# Designing a Minibinder against a GNAT Acetyltransferase

The target is a GNAT family N-acetyltransferase from Pseudomonadota, shown as a sequence that may be a single domain of the protein. Enzymes of this family transfer an acetyl group from acetyl-CoA to an amine. The binder is a minibinder of 83 residues.

Target sequence: MGFEPGAAFENLSHPGLHSLSRSGAHADAPLYDRYHGKNPDRAIAVTVVRSMEDMMRVIAIRSAVYIGEQECPYLEEFDGNDFSSTHLLGYIGNEPAGCLRIRYFADFAKIGRLAVRKEFRKQRISPQLVEAAIELCHAKGYQRIYGHAQKRLVKFWSQFGFSTFEGGQELVFSDFDYVEMQMNTERRPNAISIGVDPYLIIRPEGQWHRPGILDKSRTRPVTRPSIQRGAA

Starting binder sequence: SEDISVRILKDDGLNEDVEYFVTAQEEDDGSIRYDIADDETDDYLYFALTKEELFEILSEADGLSEEEIEEIIEEAEEELAEN

Folding the sequences together gives this model.
């Protein structure tokens, strides 16, 4: 036999999610902007991609995993959706080790393109990436998160609260069979919404919890803004 | 970072010969927890199990004696300490 699903067994199978949350206990830092772990060579950090250099790291990781190892066709892996997405990078120590992509629709977010470099597997990078993505979606007020899971990975995704659903479809791409899965939750009480401090709204993606360069604009010396120059 | 593997067969018919590995990890509070994961996609069947939880899960797997389970746990702990 393998494992029998059941309430008690499934509850037992998720204690790691609680540990990861407690392990990320820099009190106010979200999972997508903190380190986790005591050993500097093994500490995990998940960050939001905000530069071209970071995006090159994402592309390198996905190329090694999907193009190199899984032999996915190039045009199926690089599908035209990367520019409009949030990307997460996971690091172990100072090494880029994994990545994940979030696409946004009006009433749901989609996560996918989860990839972990072979050398860094079995060190908890993929659960950390998924949990950080979920928290980021919840920070934006998403109540529904959706994904296409390879059939063999349904149990993995289920551990974060995703499930298959009535009327869900199967699909094939890159020679793998996928199923639709979704996660539905209550709206996060402090999700970003109109009515918050407007300076929070203008902060960089994933850094809403701390002041950024534009917060400091109100206290810097006056300059000649482009609007003044445009009036001439 | 040497790995210790165990074969766990799922009875859902989709992943009948998936090979999983048991690793030990030190949590921020100093406690030791155990993961069961593959190395093809970084899929986690379970993670952050206590030793008792790990033993219970492995006891339900086909082909593992109590002595083999104890060896798997000890090897995972030795690999962690080798760090």
């Amino acid at each position: 036999m393998g494992f029998e699903p059941g309430a008690a067994f499934e509850n037992l199978s998720h204690p790691g999610l609680h540990s990861l949350s407690r392990s990320g206990a820099h009190a106010d830092a979200p999972l997508y902007d903190r380190y986790h772990g005591k050993n500097p060579d093994r500490a995990i950090a998940v960050t939001v991609v905000r530069s071209m250099e970071d995006m090159m790291r994402v592309i390198a990781i996905r190329s090694a995993v999907y193009i190199g190892e899984q032999e996915c066709p190039y045009l199926e892996e690089f599908d035209g959706n990367d520019f409009s997405s949030t990307h997460l990078l996971g690091y172990i120590g100072n090494e880029p080790a994994g990545c994940l992509r979030i696409r946004y629709f009006a009433d749901f977010a989609k996560i996918g393109r989860l990839a972990v470099r072979k050398e860094f597997r079995k060190q908890r990078i993929s659960p950390q990436l998924v949990e950080a993505a979920i928290e980021l979606c919840h920070a934006k007020g998403y109540q529904r998160i959706y994904g296409h899971a390879q059939k063999r990975l349904v149990k993995f995704w289920s551990q974060f609260g995703f499930s298959t659903f009535e009327g869900g479809q199967e699909l094939v791409f890159s020679d793998f069979d996928y199923v639709e899965m979704q996660m539905n939750t209550e709206r996060r009480p402090n999700a970003i919404s109109i009515g918050v401090d407007p300076y929070l709204i203008i902060r960089p993606e994933g850094q809403w919890h701390r002041p950024g360069i534009l917060d400091k604009s109100r206290t810097r010396p006056v300059t000649r803004p482009s609007i003044q120059r445009g009036a001439a | 970072s040497e790995d210790i593997s165990v074969r766990i067969l799922k009875d859902d018919g989709l992943n009948e010969d998936v090979e999983y590995f048991v690793t030990a990890q030190e949590e921020d509070d100093g406690s030791i927890r155990y993961d069961i994961a593959d190395d093809e996609t970084d899929d986690y069947l379970y993670f952050a199990l206590t030793k008792e939880e790990l033993f219970e899960i492995l006891s339900e797997a086909d082909g593992l004696s109590e002595e083999e389970i104890e060896e798997i746990i000890e090897e995972a702990e030795e690999e962690l300490a080798e760090n």

Every structure and every verdict below is computed, not measured; whether any of these designs really binds is unknown.

The target surface at this site is rich in positive charge: K118, R121, K122, R124, R152 and K155. Among these lie less polar residues, notably P127, L153, F156 and F160. The starting binder meets the charges with acidic side chains, including D3, E27, D35, D38 and D39, while its loop residues Y44 and F47 lie against the nonpolar part. Each candidate below changes the current lead, and only a predicted improvement replaces it.

## Candidate 1: Y44A

Y44 sits in a binder loop. It packs against the target's K122, R124, P127 and F156, and hydrogen-bonds to the backbone of Q123 and R124. The substitution cuts this large aromatic side chain back to a methyl group.

Y44A, binder against the target: a predicted regression from the current lead, which stands. A44 keeps only a faint contact with F156, the pose shifts, and neighbors D39 and D42 lose some contacts. The likely reason is lost size, since alanine is too small to cover the same surface.

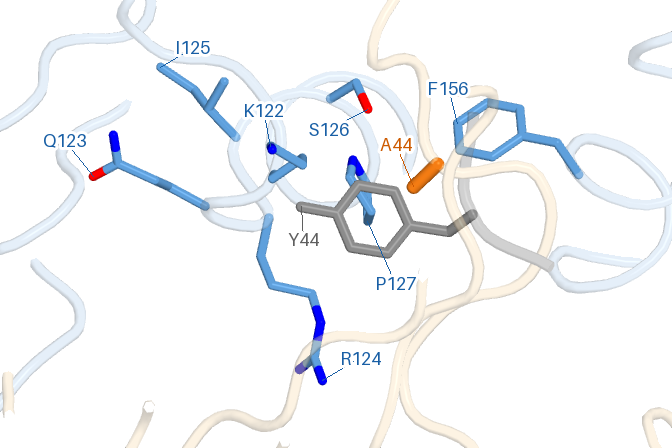
Close-up of Y44A, with the old side chain in gray, the new one in orange and target residues, including K122, R124, P127 and F156, in blue. The close-ups each come from a single predicted structure, whose polar contacts are dashed; the description keeps to bonds found in a majority of the models.

## Candidate 2: E56R and E60K

Both residues lie on the binder's first helix, and neither has a steady contact with the target. The two substitutions exchange negative charges for positive ones.

With E56R and E60K, the binder is expected to bind just as tightly, so the current lead is kept. The pose shifts, but R56 and K60 also find no steady partner. Side chains that stay clear of the target probably have little direct effect on binding.

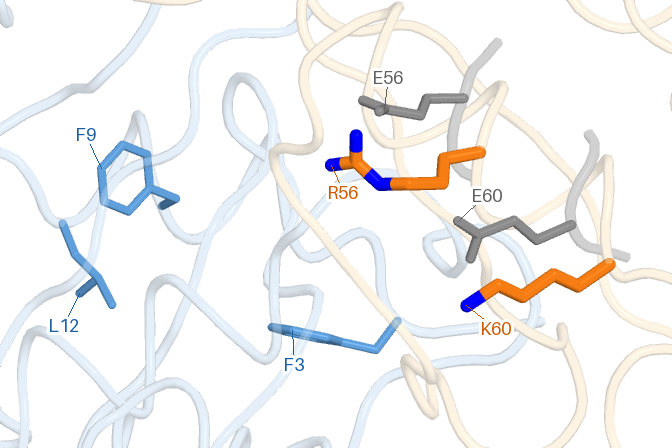
Close-up of E56R and E60K, with target residues F3, F9 and L12.

## Candidate 3: D29Y and E53D

D29 is in a binder loop and E53 on the first helix; neither steadily touches the target. One substitution brings in a large aromatic ring, and the other shortens an acidic side chain.

One would expect the D29Y and E53D variant to bind the target much more weakly than the current lead, which remains in place. The model no longer settles on a believable arrangement of the two proteins. The earlier contacts do not explain this, and the pair cannot be separated.

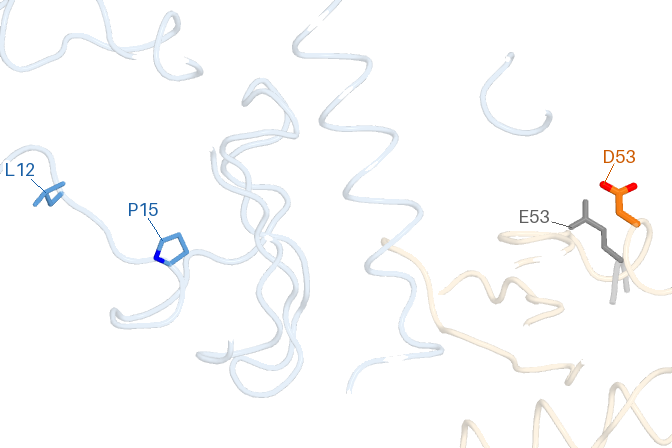
Close-up of E53D, with target residues L12 and P15.

## Candidate 4: G30A and L49S

G30, on the binder's third strand, lies at the edge of contact with the target's K38. L49, in a loop, has no steady target contact. The substitutions add a methyl group at 30 and replace a greasy side chain with a small polar one at 49.

Once G30A and L49S are in the sequence, predicted affinity is far lower, and the lead does not change. Again no trustworthy complex emerges. The contacts give no explanation, and either substitution could be responsible.

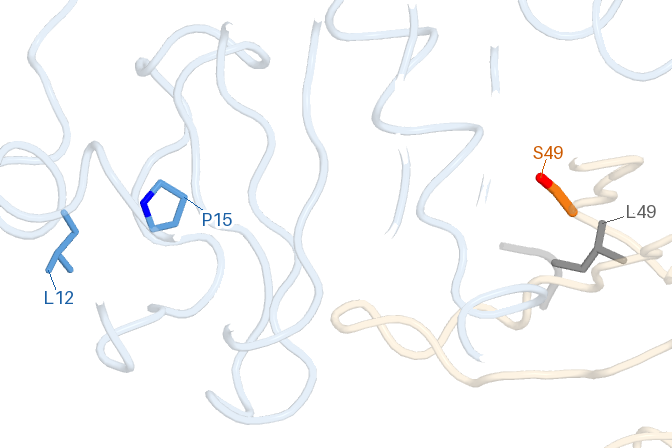
Close-up of L49S, with target residues L12 and P15.

## Candidate 5: D38Q

D38, on the third strand, forms a salt bridge with the target's R152. Glutamine is polar but carries no charge.

The D38Q mutant should, by prediction, bind the target just as the current lead does, and so the lead is retained. Q38 only grazes R152, and the pose shifts. The salt bridge is gone without a predicted penalty, which suggests that this one charge pair is not decisive.

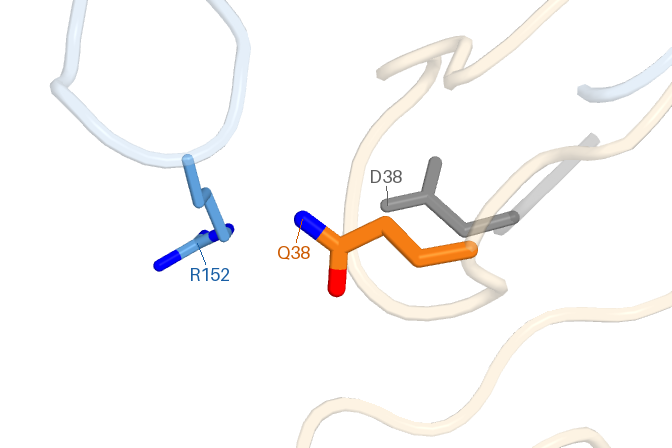
Close-up of D38Q, with target residue R152.

## Candidate 6: F47E

F47, in the same loop as Y44, packs against the target's P127 and F160. The substitution puts a negative charge where an aromatic ring was.

Against the current lead, F47E likely loses on predicted binding, and by a wide margin; the lead is unchanged. The model finds no dependable placement for the binder. A charged side chain is probably a poor substitute for a ring against nonpolar neighbors.

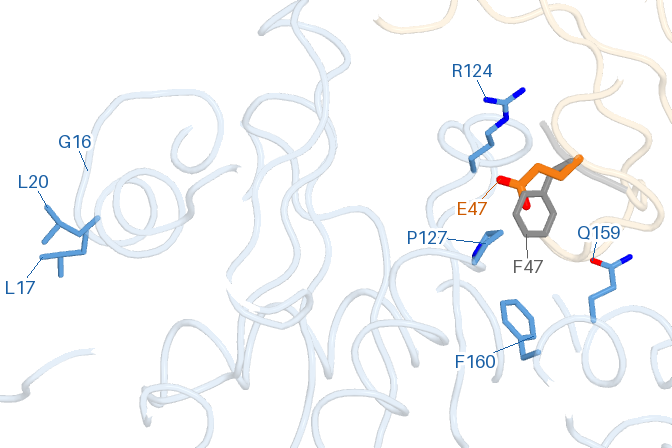
Close-up of F47E, with target residues including P127, Q159 and F160.

## Candidate 7: F47E and A48G

The same F47 substitution is now joined by one at A48, the next loop residue, which makes only slight contact with the target's R124. Glycine removes its methyl group.

F47E with A48G, binder against the target: a large predicted regression from the current lead, which is kept. No reliable pose is recovered. F47E alone fares similarly, so A48G at least offers no evident rescue; its own effect remains unknown.

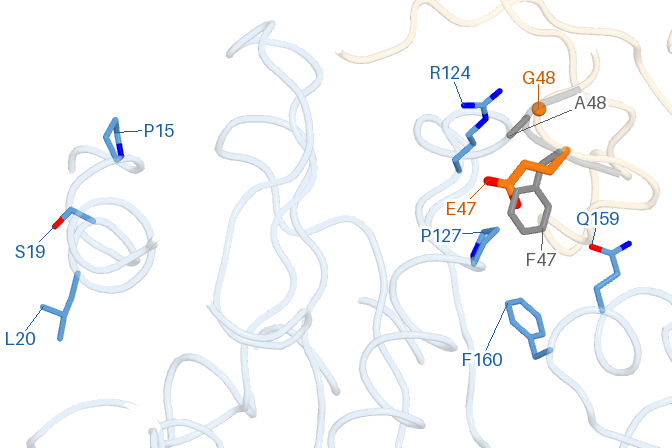
Close-up of F47E and A48G, with target residues including R124, P127 and F160.

## Candidate 8: E16Y and D28E

E16, on the binder's second strand, has no steady target contact. D28, in a loop, makes a backbone hydrogen bond to the target's K38. The substitutions place an aromatic ring at 16 and lengthen the acidic side chain at 28.

With E16Y and D28E, the binder is expected to bind more tightly, and both substitutions are carried forward in a new lead. Y16 now packs against R152, while E28 lightly touches R34, G37 and K38 in a shifted pose. The added ring may help by covering R152, but this candidate cannot divide the credit.

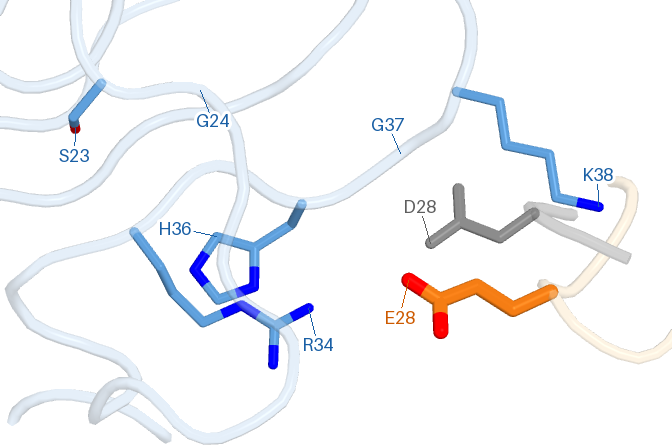
Close-up of D28E, with target residues including R34, H36, G37 and K38.

## Candidate 9: D12E and E40D

D12, in a loop, just reaches the target's R152. E40, in another loop, makes a backbone hydrogen bond to R121. Both substitutions keep the negative charge and change only side-chain length.

One would expect the D12E and E40D variant to bind the target just as tightly as the current lead, which stays. E12 has no steady contact, and D40 keeps the bond to R121. That bond comes from the backbone, so the side chain's length probably matters little to it.

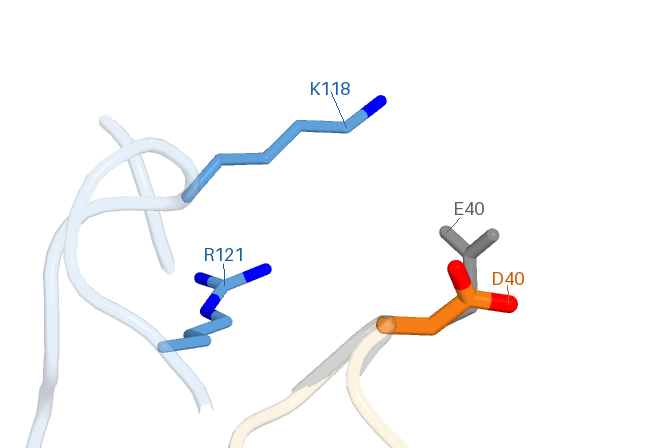
Close-up of E40D, with target residues K118 and R121.

## Candidate 10: Y44L

In the current lead, Y44 packs against the target's S126, P127 and F156 and hydrogen-bonds to the backbone of R124. Leucine is smaller than tyrosine, wholly nonpolar and not aromatic.

Once Y44L is in the sequence, predicted affinity is higher, and the substitution joins the lead. L44 packs against R124, P127 and F156. Nearby, the backbone bond of E40 moves from R121 to K118, while T41 gains one to R121. A plausible reason is that leucine keeps enough nonpolar bulk for P127 and F156 without needing a polar partner.

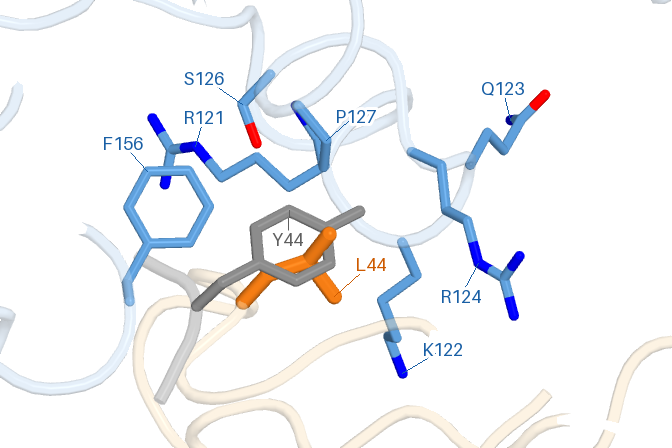
Close-up of Y44L, with target residues including R124, S126, P127 and F156.

## Candidate 11: L44N

L44 now packs against the target's R124, P127 and F156. Asparagine is close to leucine in size but polar.

The L44N mutant should, by prediction, bind the target far less avidly than the current lead, which is retained. N44 makes only weak contact with K122, R124, P127 and F156, and E40 loses its backbone bond to K118. Polarity is the likely problem, as the size hardly changes.

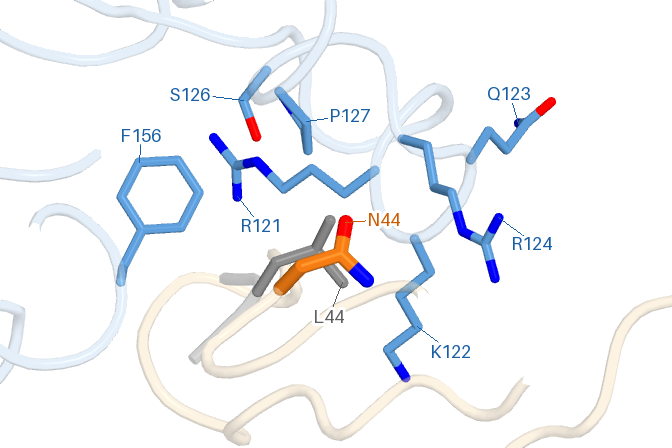
Close-up of L44N, with target residues including K122, R124, P127 and F156.

## Candidate 12: S1D

S1, at the start of the binder, lightly touches the target's K122. The substitution adds a negative charge.

Against the current lead, S1D likely ties on predicted binding, and the lead does not change. D1 has no steady contact with the target. A charge without a settled partner probably adds little, even near a basic surface.

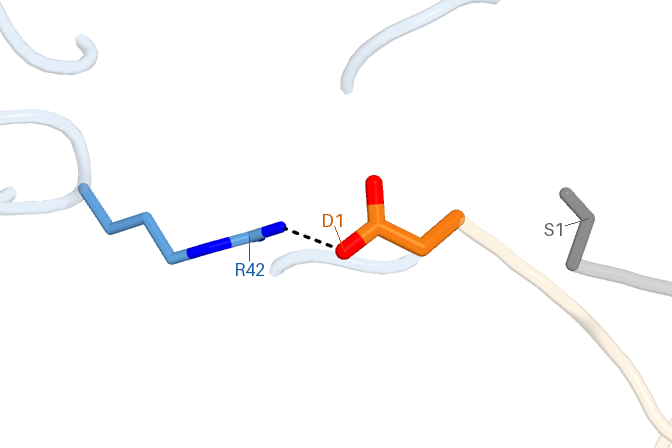
Close-up of S1D, with target residue R42.

## Candidate 13: E27M and F47L

E27, on the second strand, forms a salt bridge with the target's R124. F47 packs against P127, F156, Q159 and F160, and its backbone bonds to Q159. The substitutions remove the charge at 27 and the aromatic ring at 47.

E27M with F47L, binder against the target: a large predicted regression from the current lead, which stays in place. M27 has no steady contact. L47 keeps its backbone bond and much of its packing, but L44 no longer packs against P127. Loss of the charge, the ring or both could be to blame.

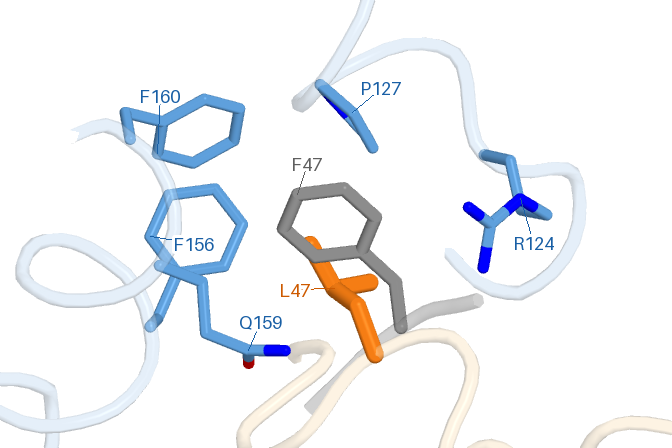
Close-up of F47L, with target residues R124, P127, F156, Q159 and F160.

## Candidate 14: D42E and D43P

These neighbors share a binder loop. D42 packs against the target's K118, R121 and K122 and forms a salt bridge with K122; D43 forms one with R121. The substitutions lengthen the first acid and replace the second with rigid, uncharged proline.

With D42E and D43P, the binder is expected to bind much less tightly, so the lead is kept. E42 turns to V116, R121 and S126, and P43 packs against L114, L153 and F156. The backbone bonds of E40 and T41 disappear, as does L44's packing against R124. Both salt bridges are lost, a likely cost at a basic surface, though the two substitutions are not separated.

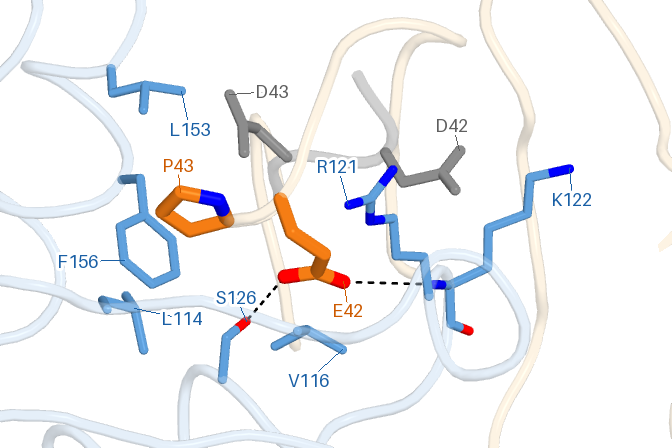
Close-up of D42E and D43P, the old binder laid onto the new pose, with target residues including V116, R121, K122, L153 and F156.

## Candidate 15: A37I

A37, on the third strand, packs against the target's K122. Isoleucine is a larger nonpolar side chain.

One would expect the A37I variant to bind the target more tightly than the current lead, and it becomes the new one. I37 still packs against K122. Elsewhere, L14 packs against V154, Y16 against R152 and Y46 against Q159. The extra bulk may cover more of K122's carbon chain.

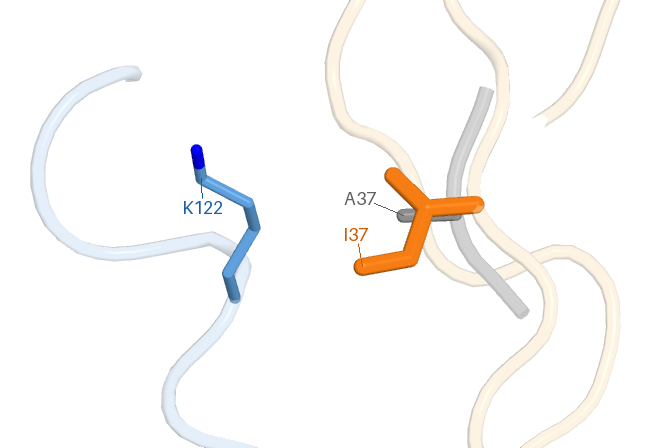
Close-up of A37I, with target residue K122.

## Candidate 16: F47L

This candidate tests F47L alone. F47 packs against the target's P127, F156, Q159 and F160, with a backbone bond to Q159.

Once F47L is in the sequence, predicted affinity is far lower, and the lead is unchanged. L47 keeps the backbone bond but packs only against R124 and P127, and Y46 loses Q159. Leucine is nonpolar too, so the larger aromatic ring itself seems to matter.

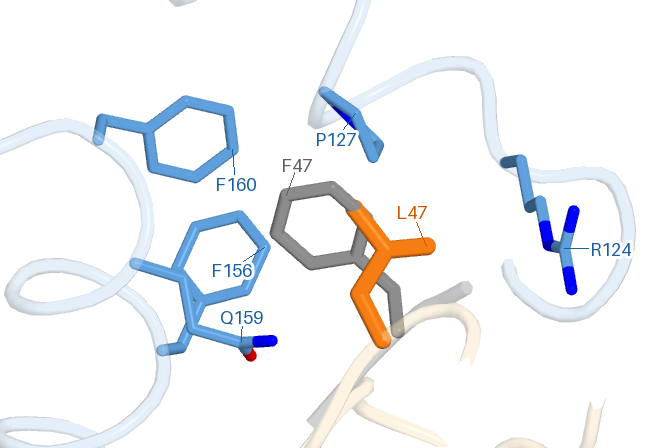
Close-up of F47L, with target residues R124, P127, F156, Q159 and F160.

## Candidate 17: E28D

E28, in a loop, hydrogen-bonds to the target's H36 and packs against it. The substitution restores the shorter aspartate of the starting design.

The E28D mutant should, by prediction, bind the target just as the current lead does, and the lead is retained. D28 makes only slight contact with H36, G37 and K38. The glutamate's contacts with H36 therefore seem to add little.

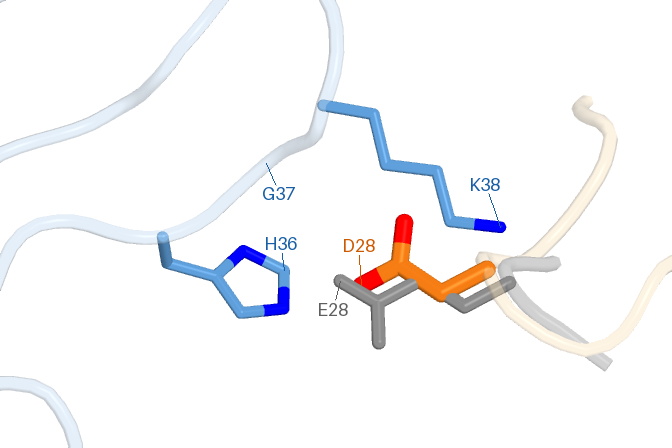
Close-up of E28D, with target residues H36, G37 and K38.

## The Best Design

The best design is the lead set by A37I. It carries E16Y, D28E, Y44L and A37I, and is predicted to bind far better than the starting binder.

Final binder sequence: SEDISVRILKDDGLNYDVEYFVTAQEEEDGSIRYDIIDDETDDLLYFALTKEELFEILSEADGLSEEEIEEIIEEAEEELAEN

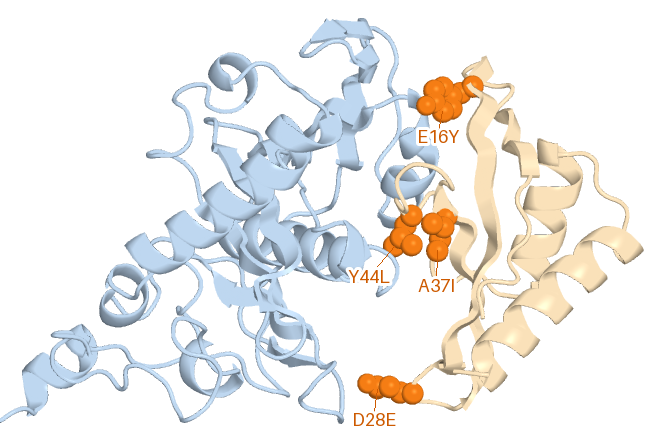
The whole final complex, with the target in pale blue, the binder in pale orange and the side chains that differ from the start as orange spheres.

## What This Target Wants from a Binder

The predictions favor a nonpolar anchor within an acidic frame. Position 47 is the clearest case: it calls for phenylalanine against P127, F156 and F160, and both glutamate and leucine are predicted to be far worse there. Position 44 favors a nonpolar side chain of middling size. Leucine is preferred to tyrosine, while alanine looks too small and asparagine too polar.

On the strands, isoleucine at 37 is favored over alanine beside K122. Tyrosine at 16, packed against R152, probably helps; it arrived together with D28E, but returning 28 to aspartate later costs nothing.

Acidic residues suit the basic surface, though not all equally. D42 and D43 are best left alone, though which of them matters more is unresolved. E27 pairs with R124, but its loss was tested only alongside F47L. D38 tolerates glutamine, and a new acid at position 1 brings no gain.

The predictions advise against polar or charged replacements in the nonpolar anchor. They also urge caution with the pairs D29Y with E53D and G30A with L49S, whose large predicted losses the contacts do not explain.